The target is bacterial gluconokinase.

Target sequence: MVIILCGVAGSGKSTIGKTLSEKLNYSFHEGDDYHSAENITKMKKGIPLSDSDRFEWLTNLNQKISIWNKQGNAILACSALKKNYRMILARGNQVTYIFLMGEKTLINKRFPKRKGHFFPIELLQSQFDILEVPTCGIHVSIKNSVENITDQILEALINYS

Starting binder sequence: NEVVETLKWLLKNGLYEYAAIFVIEQFGPKSEFAKRFIAYFKEGQSDEELEKALKKLIEELEQ

Modelled complex:
């Protein structure tokens, strides 16, 4: 089974994803690790990624998801904020989406700033500007502790299967 | 109804910015439902007022 953890930056995708990986004995993959060298260079220079840059990245991740699905169980952390991004990621595979949701003020207070980010609130606002809230998948509020969020996810996965 | 169930979940969890985004997506920014809720959100209404507005929207959708 491949689980895709979605949410804005600072919503806890990596922290919760690693905790789930340990509890489920699933592999953990960070979506940002699968960018092309060209995309990484653009991001380091502060150049926004184009739609074409994102499409290539998402297509690469879709190919990885196909491999992981054949090998066993995996967790992917990927913001996947728009519906078409989620469609590209899941194409030709059966995936379970988990959407981490929390208000901007909670995210700013709760999770430490990522190293090298000089404008975290503006980055967070830009992600909310493109976010498309799904009706499908598992919805998860991040209002509680990491342990309580993880337990909520584990319970939801039992009911989902 | 997936739209109603999603709005109820967002209400239960106090996720009013997500509710505003969702209403715009589902009904369009020019719909009366979206206009009313977005106006409350932009005016910086209290969580209590946003809760009341979202409950009213859900009731109208269930009719």
């Amino acid at each position: 089974m491949v689980i895709i953890l979605c949410g804005v930056a600072g919503s806890g995708k990596s922290t919760i994803g690693k905790t789930l990986s340990e509890k489920l004995n699933y592999s953990f993959h960070e979506g940002d690790d699968y960018h092309s060298a060209e995309n990484i260079t653009k991001m380091k220079k502060g150049i926004p990624l184009s739609d074409s840059d994102r499409f290539e990245w998402l297509t690469n991740l879709n190919q990885k998801i196909s491999i992981w699905n054949k090998q066993g169980n995996a967790i992917l952390a990927c913001s996947a904020l728009k519906k078409n991004y989620r469609m590209i990621l899941a194409r030709g595979n059966q995936v379970t989406y988990i959407f981490l949701m929390g208000e901007k003020t909670l995210i700013n207070k709760r999770f430490p700033k990522r190293k090298g980010h000089f404008f975290p609130i503006e980055l967070l606002q830009s992600q909310f500007d493109i976010l498309e809230v799904p009706t499908c998948g598992i919805h998860v509020s991040i209002k509680n502790s990491v342990e309580n969020i993880t337990d909520q996810i584990l319970e939801a996965l039992i009911n989902y299967s | 109804n997936e739209v109603v169930e999603t709005l109820k979940w967002l209400l239960k969890n106090g996720l009013y910015e997500y509710a505003a985004i969702f209403v715009i997506e589902q009904f369009g920014p020019k719909s009366e439902f979206a206009k009313r809720f977005i106006a409350y959100f932009k005016e910086g209404q209290s969580d209590e007022e946003l809760e009341k507005a979202l409950k009213k929207l859900i009731e109208e959708l269930e009719q």

All structures and binding effects described here are predicted by computation, and none has been measured.

## Design 1: position 25

What does p.Glu25Val do to the starting binder, whose Glu25 in helix 2 hydrogen-bonds to the target's Val133 backbone and lies against its like-charged Glu132?

The calculation disfavors it, so the starting design remains the current lead. No reliable bound arrangement emerges. Valine removes the charge conflict, but its inability to form a side-chain hydrogen bond may cost more.

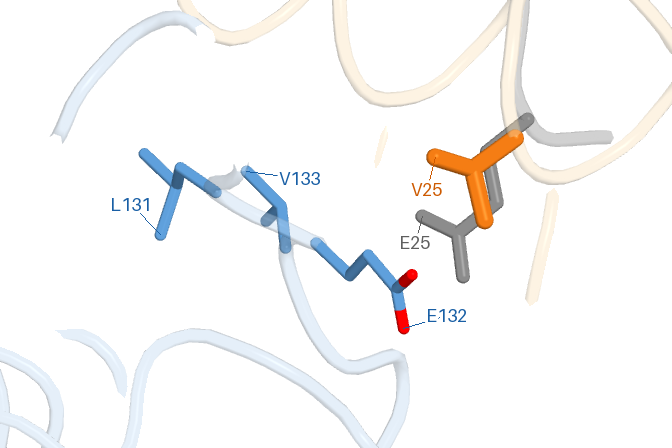
The p.Glu25Val site, with the old side chain gray, the new one orange, and target Leu131, Glu132 and Val133 blue. In every panel, a dashed line is a polar contact in that particular model; the description keeps to bonds found in a majority of the models.

## Design 2: position 22

The binder's Phe22, in helix 2, rests on target Val133 and Thr135. How does p.Phe22Leu fare?

It is far superior by the score and becomes the current lead. Leucine touches the same residues, and binder Thr6 now reaches target Thr135. Shedding the bulky ring may let the helices settle more comfortably against this target loop.

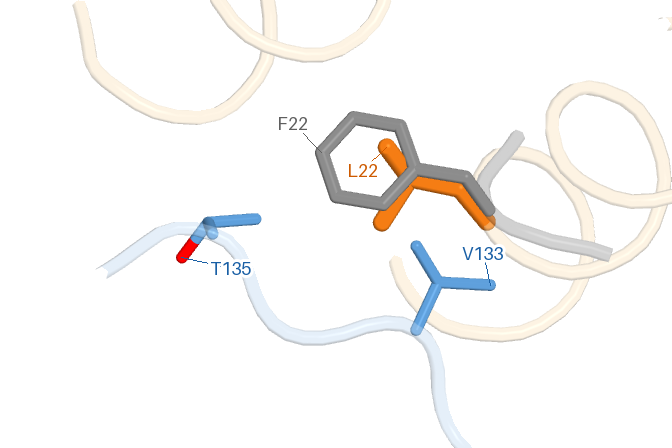
The p.Phe22Leu replacement beside target Val133 and Thr135.

## Design 3: position 25

What follows from p.Glu25Gln, at the binder glutamate that sits near target Glu132 and bonds to the Val133 backbone?

This design is favored by the calculation and takes over as the current lead, carrying Leu22 with it. Glutamine preserves both the packing and the hydrogen bond. The likely benefit is that a neutral amide of similar reach escapes repulsion from Glu132.

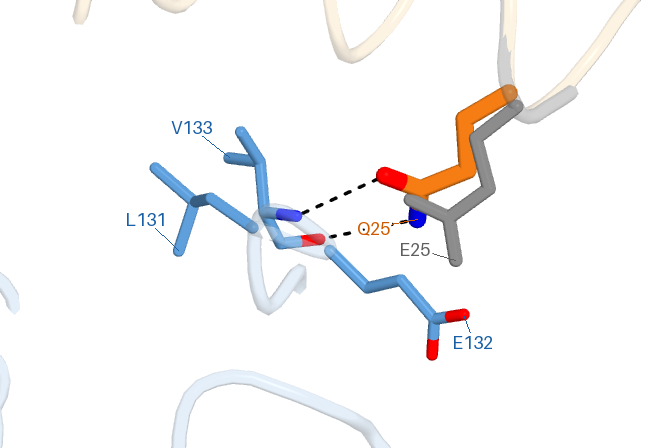
The p.Glu25Gln replacement with target Leu131, Glu132 and Val133.

## Design 4: position 18

Tyr18, in binder helix 2, nestles among target Met101, Gly102, Phe128, Leu131 and Val133 and hydrogen-bonds to the Gly102 backbone. What is the effect of p.Tyr18Glu?

The result is far inferior by the score, and the current lead stands. Glutamate keeps only the Met101 and Phe128 contacts, and binder Thr6 parts from target His139. A charged carboxylate probably suits this largely nonpolar patch poorly and fills less of it.

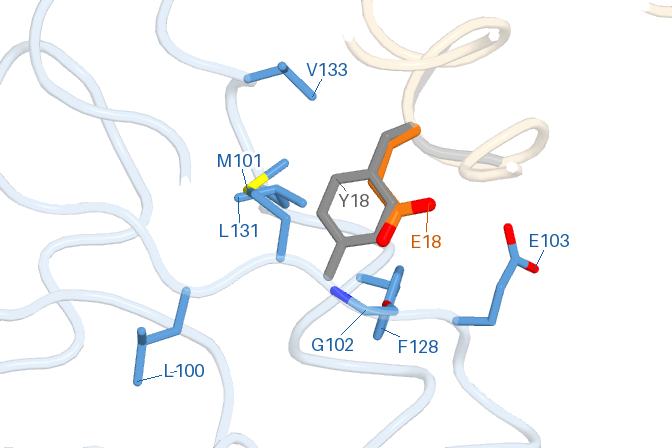
The p.Tyr18Glu replacement among target residues including Met101, Gly102, Phe128, Leu131 and Val133.

## Design 5: positions 9, 10, 14 and 15

What happens when p.Trp9Tyr, p.Leu10Tyr, p.Gly14Arg and p.Leu15Glu come together? In binder helix 1, Trp9 covers target Met101, His139, Val140 and Ser141, while Leu10 grazes Met101 and Val133. In the following binder loop, Gly14 brushes target Glu103, and Leu15 rests on target Met101 and Gly102.

The calculation strongly disfavors the set, and it is dropped. The binder cannot be placed with confidence. Putting a charge where Leu15 meets Met101 may contribute, but no single replacement can be blamed.

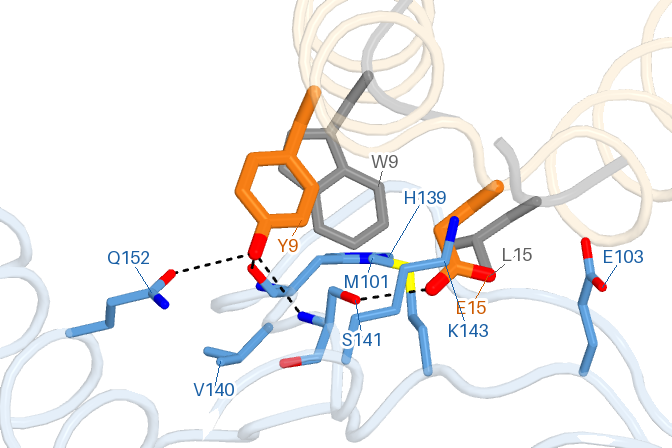
The p.Trp9Tyr and p.Leu15Glu replacements with target residues including Met101, Glu103, His139, Val140 and Ser141.

## Design 6: position 18

How does p.Tyr18Arg fare in place of the binder ring that lies among target Met101, Phe128, Leu131 and Val133 and bonds to Gly102?

By the score it is far inferior to the current lead, so tyrosine stays. There is no dependable model of the new contacts. A flexible, positively charged chain is probably a poor substitute for a ring in these nonpolar surroundings.

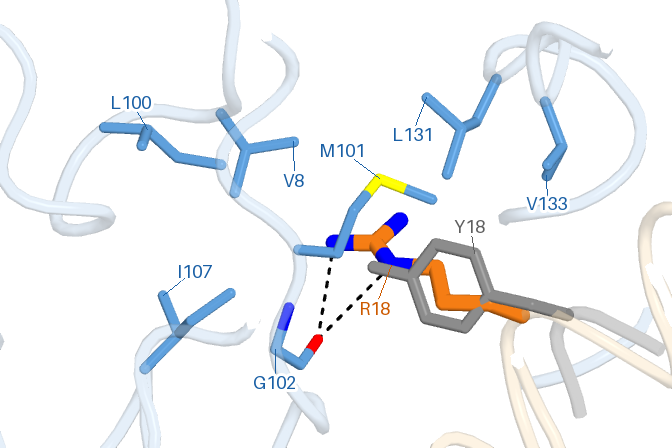
The p.Tyr18Arg replacement with target residues including Val8, Met101, Gly102, Leu131 and Val133.

## Design 7: positions 2, 9, 23 and 38

What comes of combining p.Glu2Arg, p.Trp9Phe, p.Val23Ile and p.Ile38Val? In binder helix 1, Glu2 hydrogen-bonds to target Thr135, and Trp9 lies on target Met101, His139, Val140 and Ser141. Binder Val23 in helix 2 and Ile38 in helix 3 have no lasting target contact.

The calculation favors the combination, and all four replacements enter the current lead. Arg2 leans on target Cys136 in place of the Thr135 bond, while Phe9 keeps the tryptophan's partners except Met101. A better fit of helix 1 or altered packing within the binder could be responsible, but the contributions cannot be separated.

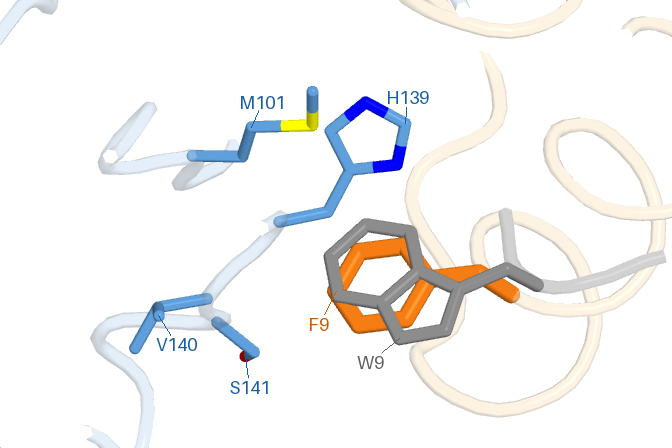
The p.Trp9Phe replacement with target Met101, His139, Val140 and Ser141.

## Design 8: position 21

Binder Ile21, in helix 2, sits against target Leu131 and Val133. What does p.Ile21Lys change?

The design is about level by the score and is not adopted. Lysine keeps the Leu131 contact, leaves Val133 and hydrogen-bonds to the target's Phe128 backbone, while binder Glu17 loses its backbone bond to target Glu103. The gains and losses may cancel.

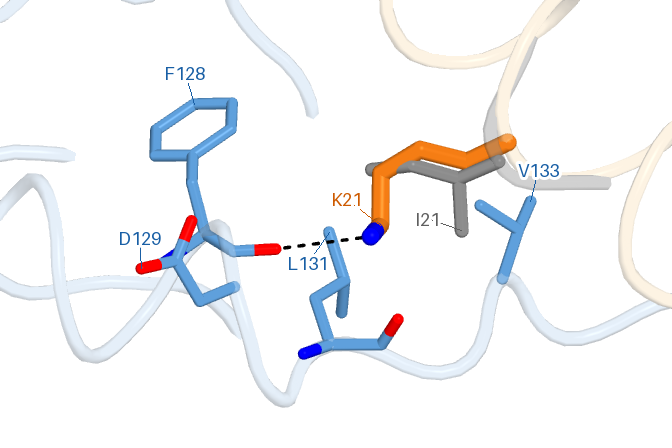
The p.Ile21Lys replacement near target Phe128, Asp129, Leu131 and Val133.

## Design 9: position 16

What is the effect of p.Tyr16Phe, where binder helix 2 makes a backbone hydrogen bond to target Glu103?

The calculation shows no real preference, and the current lead keeps Tyr16. Phenylalanine only skims Glu103, suggesting that neither that bond nor the tyrosine hydroxyl contributes much.

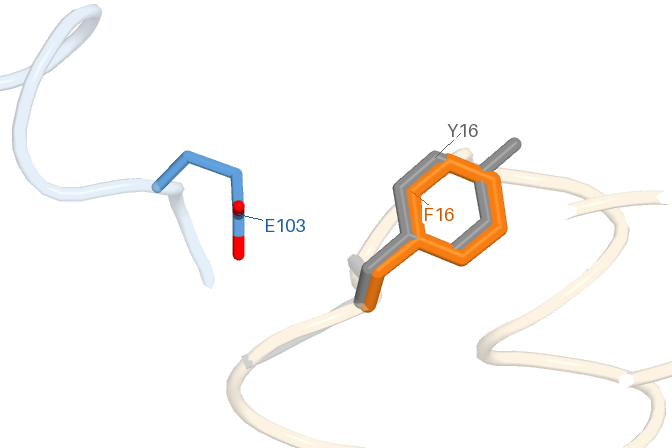
The p.Tyr16Phe replacement beside target Glu103.

## Design 10: position 42

Lys42, in binder helix 3, has no persistent contact with the target. Does the charge reversal p.Lys42Glu matter?

The score is essentially unchanged, and lysine stays. Glutamate also finds no regular partner on the target, which probably explains the indifference.

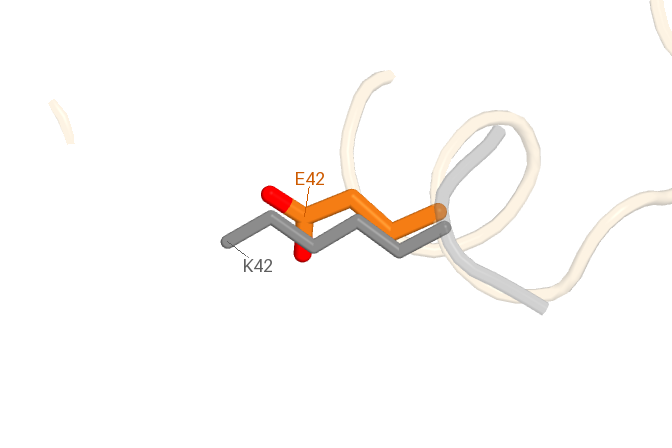
The p.Lys42Glu replacement, with no target residue near enough to draw.

## Design 11: position 30

What about p.Lys30Asp, at a binder loop residue that does not consistently touch the target?

It roughly ties with the current lead and is set aside. Aspartate makes no stable contact either, so this charge seems too remote to influence predicted binding.

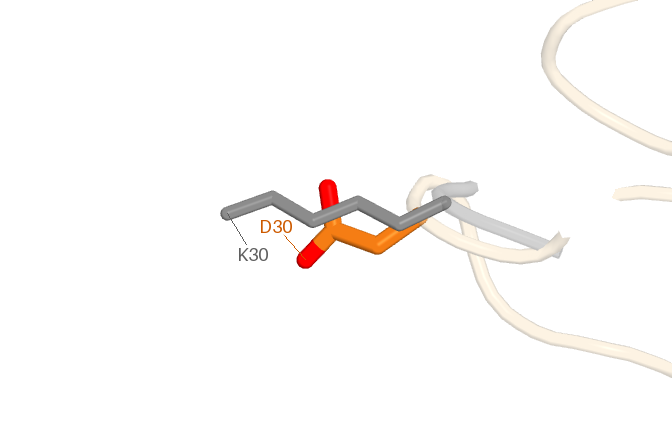
The p.Lys30Asp replacement, with no target residue within drawing range.

## Design 12: positions 2, 6, 17 and 18

How do p.Arg2Ala, p.Thr6Val, p.Glu17Arg and p.Tyr18Leu act together? In binder helix 1, Arg2 touches target Cys136, and Thr6 touches target Thr135 and His139. In helix 2, Glu17 forms a salt bridge with target Lys104, contacts Phe128 and makes a backbone bond to Glu103, while binder Tyr18 fills the nonpolar patch by target Gly102.

This design is heavily disfavored by the calculation, and nothing carries forward. Ala2 only brushes Thr135, and Val6 keeps the threonine's contacts. Arg17 lies against Glu103 and retains the backbone bond, but loses Lys104 and Phe128. Leu18 packs against just Met101 and Phe128, with a backbone bond to Glu103 instead of the Gly102 bond. Binder Leu15 gains target Glu103, while binder Ile21 and Leu22 lose target Leu131 and Thr135, respectively. The missing ring and salt bridge are plausible causes, though neither is isolated.

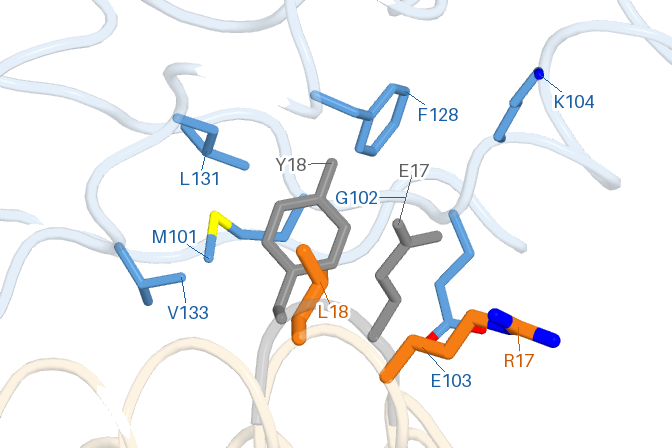
The p.Tyr18Leu and p.Glu17Arg replacements with target residues including Met101, Gly102, Glu103, Lys104 and Phe128.

## Design 13: position 41

Phe41, in binder helix 3, lacks a regular target partner. What does p.Phe41Tyr do?

The calculation rates the two designs about equally, so the current lead is unchanged. Tyrosine likewise stays out of the interface, and the binder apparently accommodates the added hydroxyl.

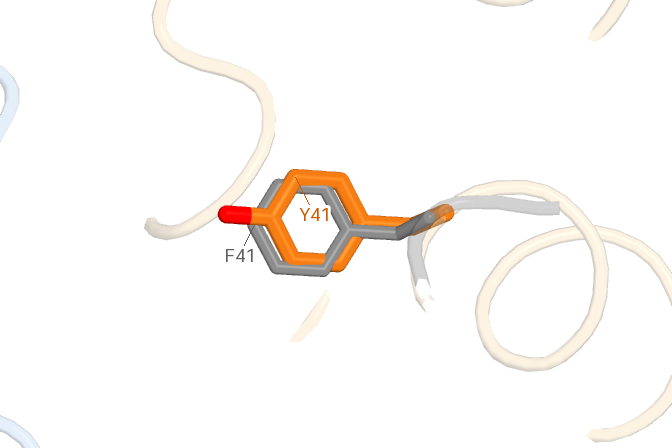
The p.Phe41Tyr replacement, with no target residue close enough to appear.

## Design 14: position 15

How does p.Leu15Val fare, given that this binder loop leucine rests on target Met101 and Gly102?

It is inferior by the score, and Leu15 is retained. Valine touches Gly102 but no longer Met101, probably because it is too short to maintain that hydrophobic contact.

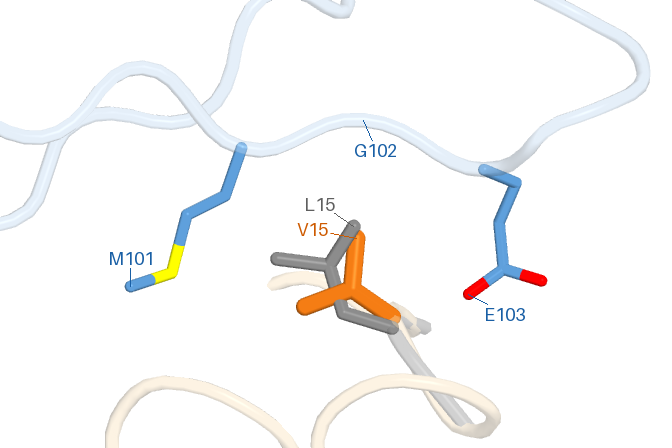
The p.Leu15Val replacement beside target Met101, Gly102 and Glu103.

## Design 15: positions 2, 18, 21 and 25

What results from p.Arg2Asp, p.Tyr18Phe, p.Ile21Gln and p.Gln25Asn? Binder Arg2, in helix 1, meets target Cys136. Along helix 2, Tyr18 occupies the nonpolar patch and bonds to target Gly102, Ile21 touches target Leu131 and Val133, and Gln25 lies on target Glu132 and Val133, bonding to the latter's backbone.

The calculation disfavors this set by a wide margin, leaving the current lead in place. Asp2 touches target Thr135, and Phe18 keeps the ring's packing without the hydrogen bond. Gln21 trades its packing for bonds to the target backbone at Phe128 and Asp129. Asn25 still touches Glu132 but bonds to the Leu131 backbone. Binder Tyr16 and Glu17 lose their backbone bonds to target Glu103, and binder Leu22 leaves Thr135. Losing the Tyr18 hydroxyl and shortening residue 25 may shift helix 2, but the individual effects are unresolved.

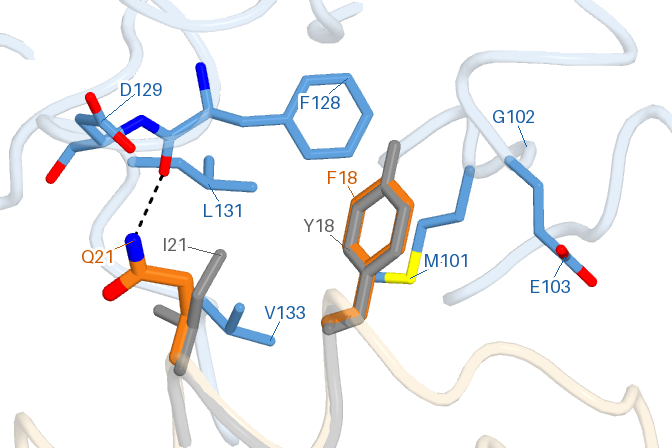
The p.Tyr18Phe and p.Ile21Gln replacements with target residues including Gly102, Phe128, Asp129, Leu131 and Val133.

## Design 16: position 22

Binder Leu22 lies against target Val133 and Thr135. What follows from p.Leu22Thr?

The design is comparable by the score, and leucine remains. Threonine merely grazes Val133, which suggests that the earlier gain here owes more to removing phenylalanine's bulk than to leucine's own contacts.

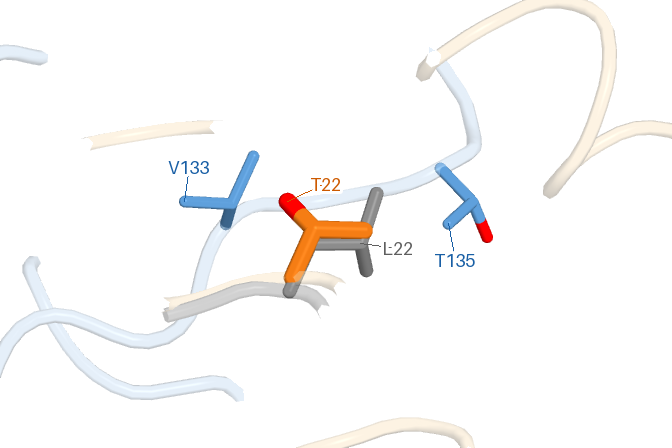
The p.Leu22Thr replacement near target Val133 and Thr135.

## Design 17: position 18

What does p.Tyr18Gln do, where the binder's tyrosine bonds to target Gly102 and spans Met101, Phe128, Leu131 and Val133?

It is strongly disfavored by the calculation and is discarded. Glutamine keeps the Gly102 backbone bond but packs only against Phe128 and Val133. Binder Leu15 gains contact with target Glu103, while binder Glu17 loses its backbone bond there. The Gly102 bond appears insufficient without the ring's broad surface.

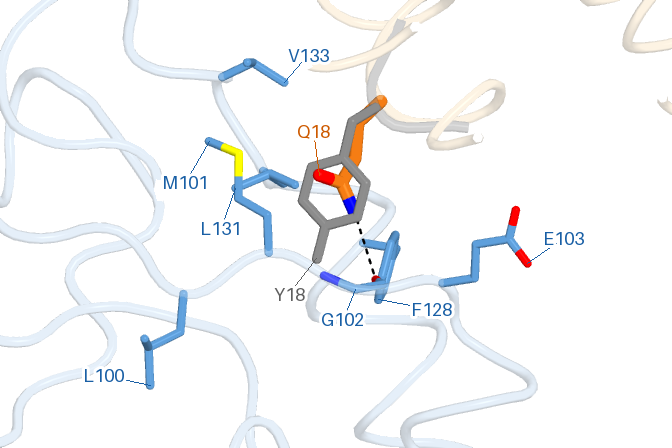
The p.Tyr18Gln replacement among target residues including Met101, Gly102, Phe128, Leu131 and Val133.

## Design 18: position 2

Arg2, near the start of binder helix 1, leans on target Cys136. How does p.Arg2Gln compare?

The calculation finds little to choose between them, and arginine stays. Glutamine rests on target Thr135 instead, so neither the positive charge nor the Cys136 contact seems essential.

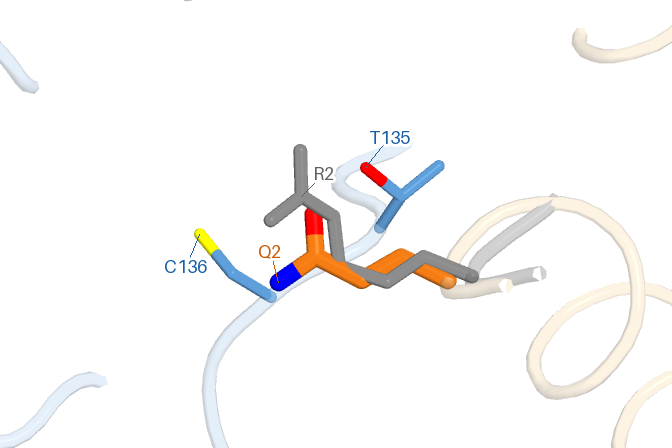
The p.Arg2Gln replacement beside target Thr135 and Cys136.

## The final design and the target's preferences

Design 7 is the best overall and is far superior to the starting binder by the score. It carries p.Glu2Arg, p.Trp9Phe, p.Phe22Leu, p.Val23Ile, p.Glu25Gln and p.Ile38Val, and its interface is predicted with confidence.

Final binder sequence: NRVVETLKFLLKNGLYEYAAILIIQQFGPKSEFAKRFVAYFKEGQSDEELEKALKKLIEELEQ

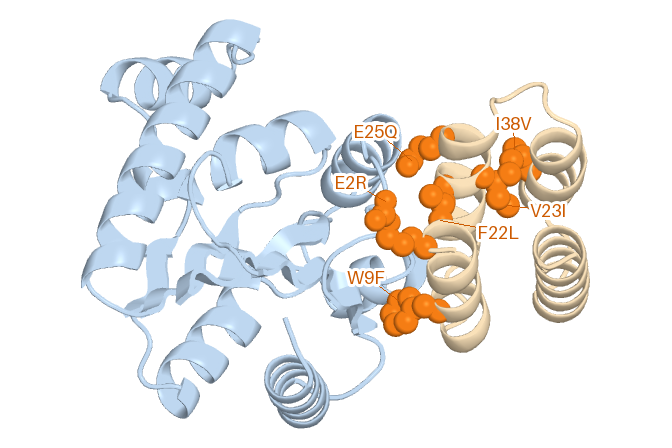
The whole final complex, with the target pale blue, the binder pale orange and side chains that differ from the start as orange spheres.

Above all, the predictions favor tyrosine at binder position 18, with its ring among target Met101, Phe128, Leu131 and Val133 and its hydroxyl bonded to the Gly102 backbone. They also favor leucine at 15, long enough to reach target Met101, and a side chain smaller than phenylalanine at 22, such as leucine or threonine. At 25 they favor glutamine, which bonds to the target's Val133 backbone without placing a negative charge beside Glu132.

Binder Thr6, Phe9 and Asn13 line the target strand from His139 to Ser141, and binder Glu17 pairs with target Lys104, although none of these is tested alone. Binder positions 2, 16, 21, 30, 41 and 42 tolerate the single replacements tried. For predicted binding, the things to avoid are a charged or non-aromatic residue at 18, the shorter valine at 15, a bulky ring at 22, and either a negative charge or a side chain unable to hydrogen-bond at 25.